# Nanobody edits against the toxin RelE

The target is the addiction module toxin RelE from Bacteroidota.

Target sequence: MLIKDFKLIHTDFVKKLVNTELYEMRVSVGTNEYRSILFSIDHENIIEATQVVILNGFLKKSTKDYNKQIKKAEKILNNLES

Starting nanobody, numbered sequentially rather than by an antibody scheme: QVQLQESGGGLVQAGGSLRLSCTTSGLTSNGYVLSWFRQAPGEEREFVGAILRNNGLTDYADSVKGRFTISRDNAKNTFYLQMNSLKTEDTAVYYCAAIRIRDARPGRFKRYWGQGTQVTVSS

Folding the sequences together gives this model.
Amino acid sequence: MLIKDFKLIHTDFVKKLVNTELYEMRVSVGTNEYRSILFSIDHENIIEATQVVILNGFLKKSTKDYNKQIKKAEKILNNLES
Amino acid sequence: QVQLQESGGGLVQAGGSLRLSCTTSGLTSNGYVLSWFRQAPGEEREFVGAILRNNGLTDYADSVKGRFTISRDNAKNTFYLQMNSLKTEDTAVYYCAAIRIRDARPGRFKRYWGQGTQVTVSS
């Protein structure tokens, strides 16, 4: 998966998750707040990356659900390493 | 250390097909992104496509979607680029590459490259 230029230029929609290697990208579609959890492959700073992995995507419904989705994304990343 | 070697390049007529191979060694897990890049004279190196070694998920540059297919055979430590419907603008040196998805320090973000194989598409 590649994300190169125009998504990373809009940095207000991408933030690093504290105490992780992961990033969150926000996408609004209609009235829904969609989230994608990203991992940068080829640069520490995702804005400069040319290859990223989208680990999972979800609609944010609650803080508890959000935390479950972050844990799921970390499991996906760990499984990709095996 | 991780090593990559391309093979299968050559001269082919427009509309033809060609299959490139990349033999790898030193991959210590399935946690690599395996990629193809290409570089034409006077141009910057351009992403062609990638495959996740672990699960076979692929992604492609728009210029090659529908014409090129990447696959891998982990038992042979090899991944492939099947190029169909070749055009003269596909003429380039093709490089295979590998990068570990999550790397330990100090090797973080290191991309390993092959030496390149020439593909020439004549009209």

All structures and binding outcomes here are computational predictions, not assay measurements.

## The Ile41–Glu44 loop and its surroundings

The starting nanobody is the initial template, meaning the best design so far. With Asn54→Lys, Asn55→Ile and Phe109→Gln, predicted affinity decreases sharply. In the template, Asn54 hydrogen-bonds to the target's Asn79 backbone and rests on Leu80, which Asn55 only grazes. Phe109 covers target residues Ile41 through Glu44. The variant has no reliable pose, but glutamine plausibly cannot replace that broad nonpolar ring.

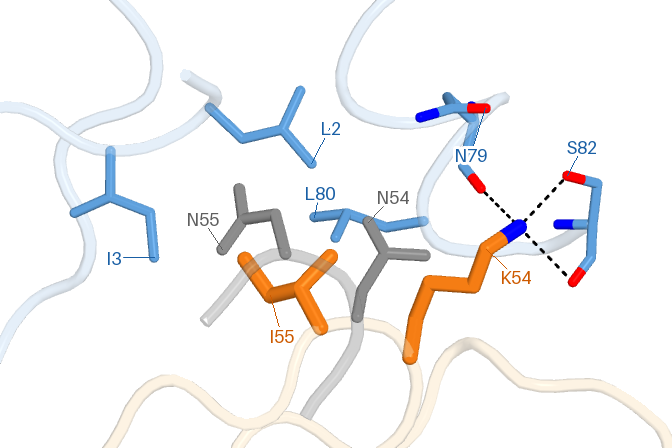
Asn54→Lys and Asn55→Ile near target Asn79 and Leu80, with old side chains gray, new ones orange and target residues blue. Dashes in these pictures mark polar contacts in a single prediction; some don't hold up in repeat predictions, and the text doesn't count them.

Gly31→Leu, Val33→Ser and Phe109→Trp give a much poorer predicted binder. The first two positions barely reach the target, near Leu80 and Ile41 respectively. Tryptophan stays aromatic but may be too large, although no dependable pose shows this.

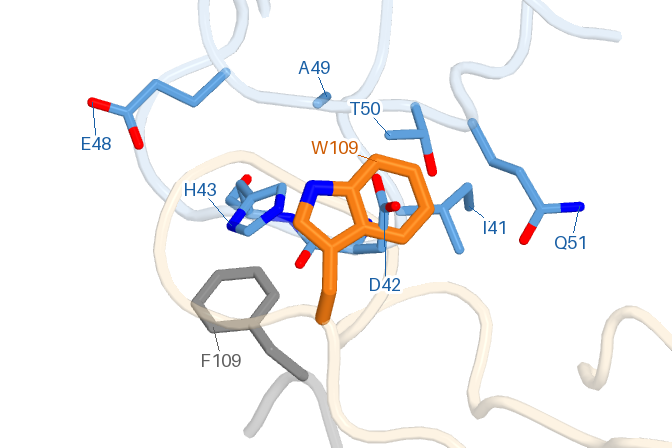
Phe109→Trp, laid onto the template's pose, beside target Ile41, Asp42 and His43.

The modelled interaction gets weaker with Ile99→Lys and Phe109→Met. Both original side chains lie against the target's Ile41 and Asp42. Lysine could in principle pair with Asp42, but the placement is uncertain, and a charge beside Ile41 may cost more than it returns.

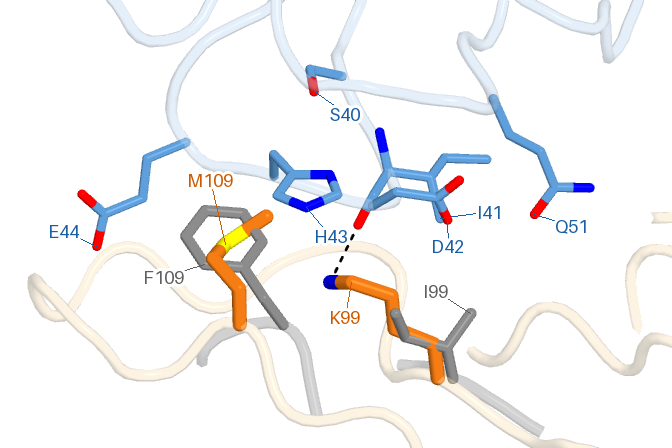
Phe109→Met and Ile99→Lys by target Ile41 through Glu44.

For Leu52→Phe, Asp59→Gly and Phe109→Leu, predicted affinity decreases. Leu52 originally sits on the target's Leu80, and Asp59 brushes its Leu2. With no trustworthy complex, crowding at 52 and lost ring surface at 109 are only possibilities.

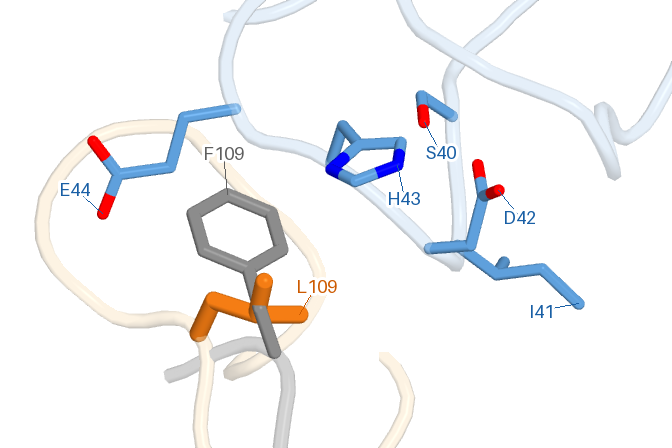
Phe109→Leu next to target Ser40 through Glu44.

Ser29→Ala with Ile99→Val makes the modelled interaction far weaker. Alanine lacks the hydroxyl that bonds to the target's Glu81 backbone, and valine offers Ile41 and Asp42 less surface. Either could matter, since the pose is unresolved.

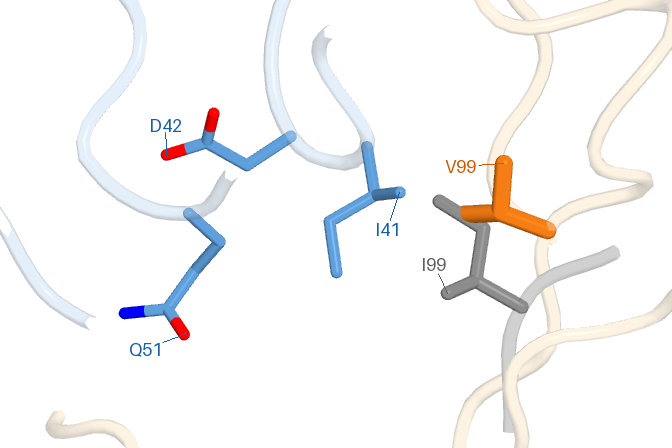
Ile99→Val near target Ile41, Asp42 and Gln51.

Combining Ser35→Thr and Phe109→Ala causes a large decrease in predicted affinity. Threonine keeps a hydroxyl like the one serine offers the target's Gln51, whereas alanine removes the whole ring from the Ile41–Glu44 loop. The ring is the likelier loss, though no pose is firm enough to check.

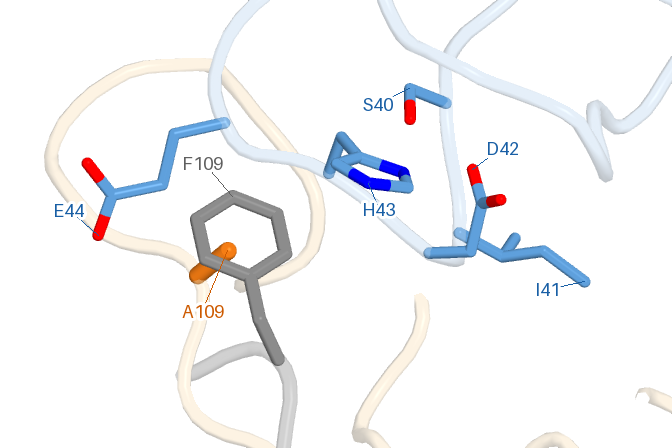
Phe109→Ala facing target Ser40 through Glu44.

The variant with Asn55→Thr, Ile99→Leu and Phe109→Tyr is a poorer predicted binder. Asn55 hardly contacts the target, and the other edits only shift a branch and add a hydroxyl beside its Ile41 and Asp42. Even so, the model cannot place the nanobody convincingly, suggesting that this patch is sensitive to shape.

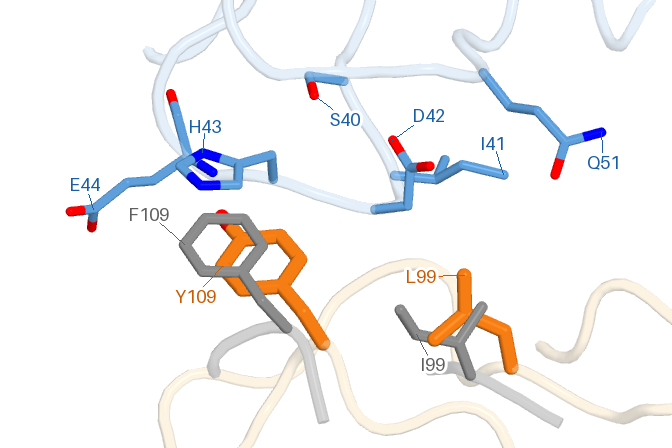
Phe109→Tyr and Ile99→Leu along target Ile41 through Glu44.

## The C-terminal helix and nearby acidic residues

Predicted affinity decreases steeply with Gly31→Arg and Arg102→Tyr. Gly31 is marginal, but Arg102 forms salt bridges with the target's Glu21 and Glu81, hydrogen-bonds to Asn78 and lies across Phe39 and Leu77. Tyrosine cannot supply that charge, and no convincing pose shows arginine at 31 compensating.

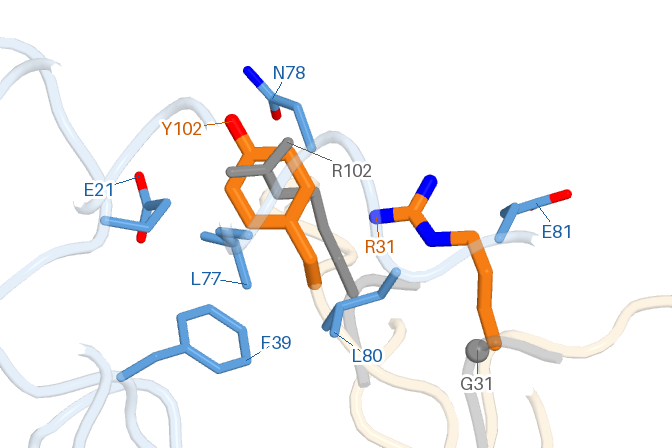
Arg102→Tyr and Gly31→Arg near target Glu21, Phe39 and Glu81.

Ser35→Thr returns with Ile101→Leu, and the modelled interaction gets weaker. Ser35 bonds to the target's Gln51, while Ile101 nestles against its Phe39 and Leu80. Both edits preserve the chemistry and alter branching, so fit may be the issue, but the geometry is too uncertain to tell.

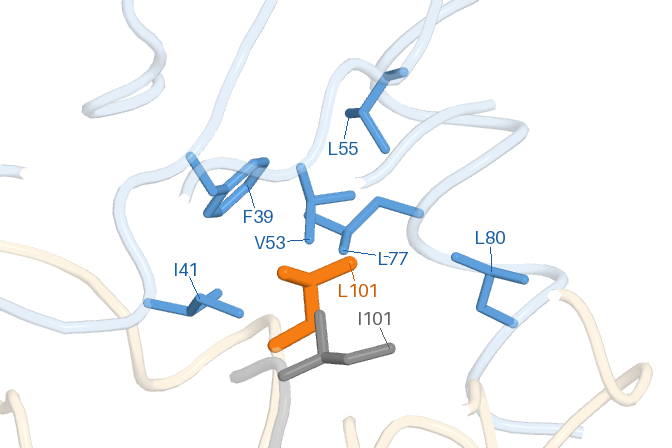
Ile101→Leu among target Phe39, Leu77 and Leu80.

Arg108→Lys plus Arg111→Thr yields a poorer predicted binder. Arg108 only skims the target's Glu44, whereas Arg111 pairs with Asp42 and hydrogen-bonds to Gln51. No reliable pose emerges, but short, neutral threonine is unlikely to do both jobs.

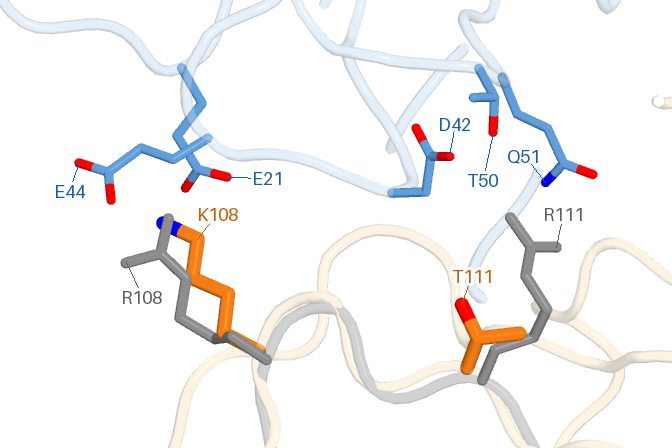
Arg111→Thr and Arg108→Lys near target Asp42, Glu44 and Gln51.

With Asn55→Ile and Asp103→Arg, predicted affinity increases. Ile55 remains peripheral, near the target's Met1 and Leu80. Asp103 had no lasting contact, but Arg103 lies across target Glu21, Phe39 and Leu77, hydrogen-bonds to Asn78, and holds Glu81 through a salt bridge and a backbone hydrogen bond. It largely takes over from Arg102, which loses its Glu21 bridge, while the nanobody's Ala104 gains a backbone bond to Glu21. Reversing a charge near this acidic patch probably helps, though the edit is not isolated. This variant becomes the template.

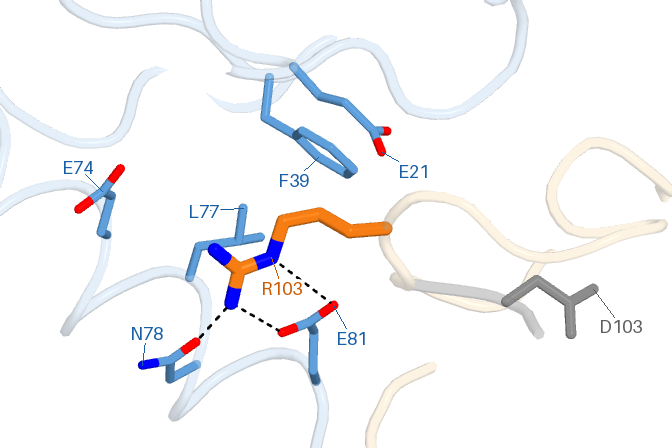
Asp103→Arg among target Glu21, Phe39, Asn78 and Glu81, with the old binder laid onto the new pose.

The modelled interaction gets weaker after Ile55→Leu, Arg102→Asp and Arg108→Gln. Leu55 settles onto the target's Leu80, but Asp102 puts a negative charge near its Glu81, and Arg103 loses that salt bridge. Arg108, which in this template pairs with target Glu21 and contacts Phe39 and the Ser40 backbone, gives way to a glutamine with no stable partner. Electrostatics probably outweigh the added packing.

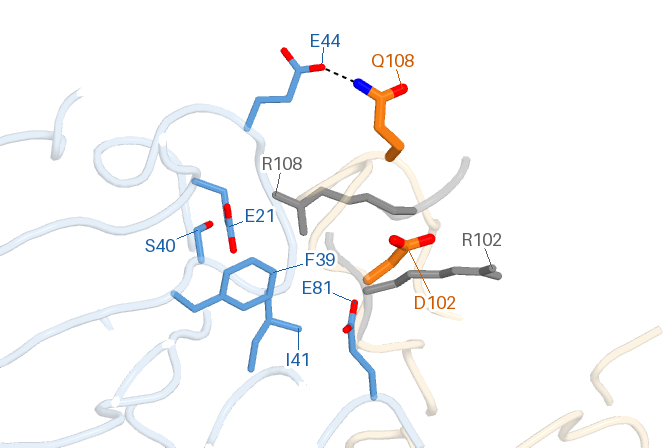
Arg108→Gln and Arg102→Asp near target Glu21, Phe39 and Glu81.

Asn54→Lys, Arg103→Gly and Ala104→Gly leave predicted affinity essentially unchanged. Both glycines lose their contacts, but Arg102 recovers its salt bridge with the target's Glu21. Lys54 trades asparagine's bond to the target's Leu80 backbone for bonds to Asn79 and Ser82. These gains apparently offset the losses, so Arg103 is replaceable in this context. The template stays.

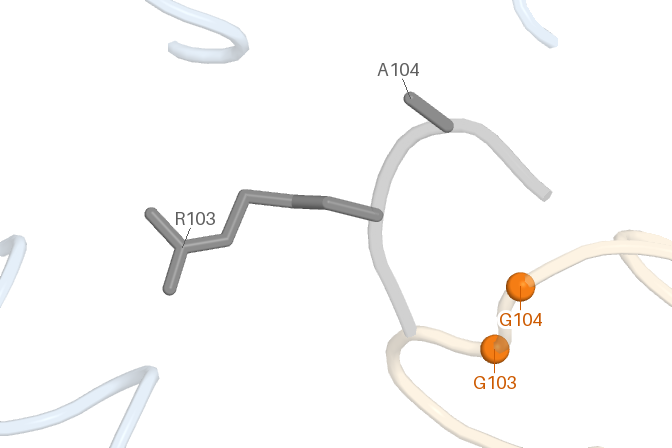
Arg103→Gly and Ala104→Gly, with the old binder laid onto the new pose and no target residue close enough to draw.

## Gln51 and the target's two ends

Ser35→Phe together with Thr58→Ile gives a far poorer predicted binder. Position 58 stays clear of the target either way. Phe35 presses against the target's Gln51 without serine's hydrogen bond, while Asn54 loses its packing on target Leu80 and Ile101 on target Ile41. The bulky ring may be pushing the surfaces apart.

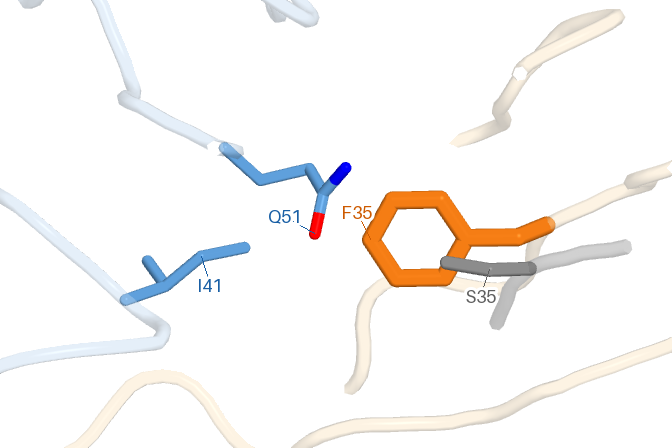
Ser35→Phe beside target Ile41 and Gln51.

Leu52→Val, Phe109→Gln and Arg111→Gly bring a large decrease in predicted affinity. They shorten the side chain now resting on the target's Ile3, remove the ring from its Ile41–Glu44 loop, and delete the partner of Asp42 and Gln51. No credible pose remains to separate these effects.

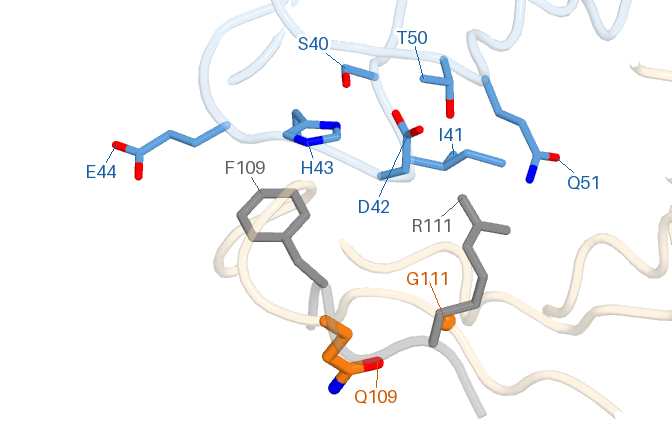
Phe109→Gln and Arg111→Gly near target Ile41, Asp42 and Gln51.

The modelled interaction gets stronger with Leu52→Ile, Asn54→Lys and Arg102→Thr. Ile52 keeps the contact with the target's Ile3, and Thr102, like the arginine it replaces, only grazes Phe39 and Glu81. Lys54 gives up asparagine's contacts with target Leu80 and again bonds to Asn79 and Ser82, while Ile55 gains packing on Leu80 and Ile101 on Phe39. The lysine's reach plausibly suits the target's C-terminus, and Arg103 may make Arg102 redundant, but no edit can be credited alone. All three carry into the new template.

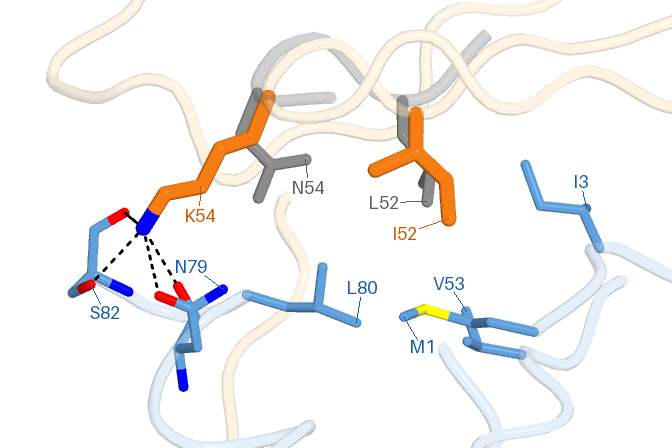
Asn54→Lys and Leu52→Ile near target Ile3, Asn79, Leu80 and Ser82.

After Ser35→Leu, Leu57→Val and Ile99→Val, predicted affinity decreases. Leu35 cannot hydrogen-bond to the target's Gln51, Val57 draws back from its Met1, and Val99 keeps Ile41 but loses Asp42. Arg111's salt bridge to Asp42 also disappears. Extra contacts from Arg108 to target Glu21 and Ser40 seem insufficient to compensate.

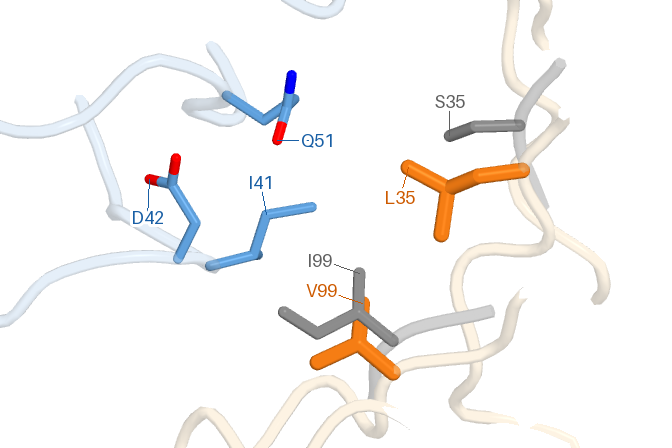
Ile99→Val and Ser35→Leu by target Ile41, Asp42 and Gln51.

## What the predictions favor

The best design carries Leu52→Ile, Asn54→Lys, Asn55→Ile, Arg102→Thr and Asp103→Arg. It is a much better predicted binder than the start, with a moderately confident interface.

Its sequence: QVQLQESGGGLVQAGGSLRLSCTTSGLTSNGYVLSWFRQAPGEEREFVGAIIRKIGLTDYADSVKGRFTISRDNAKNTFYLQMNSLKTEDTAVYYCAAIRITRARPGRFKRYWGQGTQVTVSS

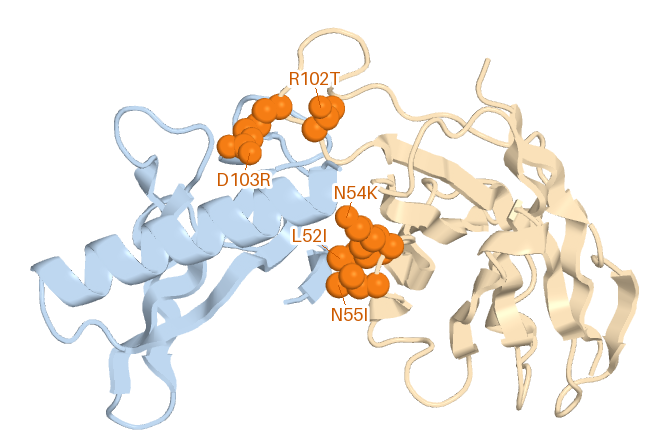
The whole final complex, target pale blue and binder pale orange, with side chains that differ from the start as orange spheres.

Because edits always came in groups, these preferences are inferences. The predictions favor positive charge facing the target's acidic residues: Arg103 at Glu81, Arg108 at Glu21, Arg111 at Asp42 and Arg105 at Glu44.

They also favor well-fitted nonpolar side chains: Phe109 and Ile99 on the target's Ile41 and adjoining loop, Ile101 on Phe39 and Leu80, Ile55 on Leu80, Ile52 on Ile3 and Leu57 on Met1. For hydrogen bonds, a small serine at 35 suits target Gln51, and lysine at 54 reaches target Asn79 and Ser82.

Avoid acidic side chains near the target's Glu81, bulk at nanobody position 35, and removal of Arg111. Be especially cautious with the nanobody's Ile99 and Phe109, since every variant replacing either is a poorer predicted binder, even when the substitution is conservative.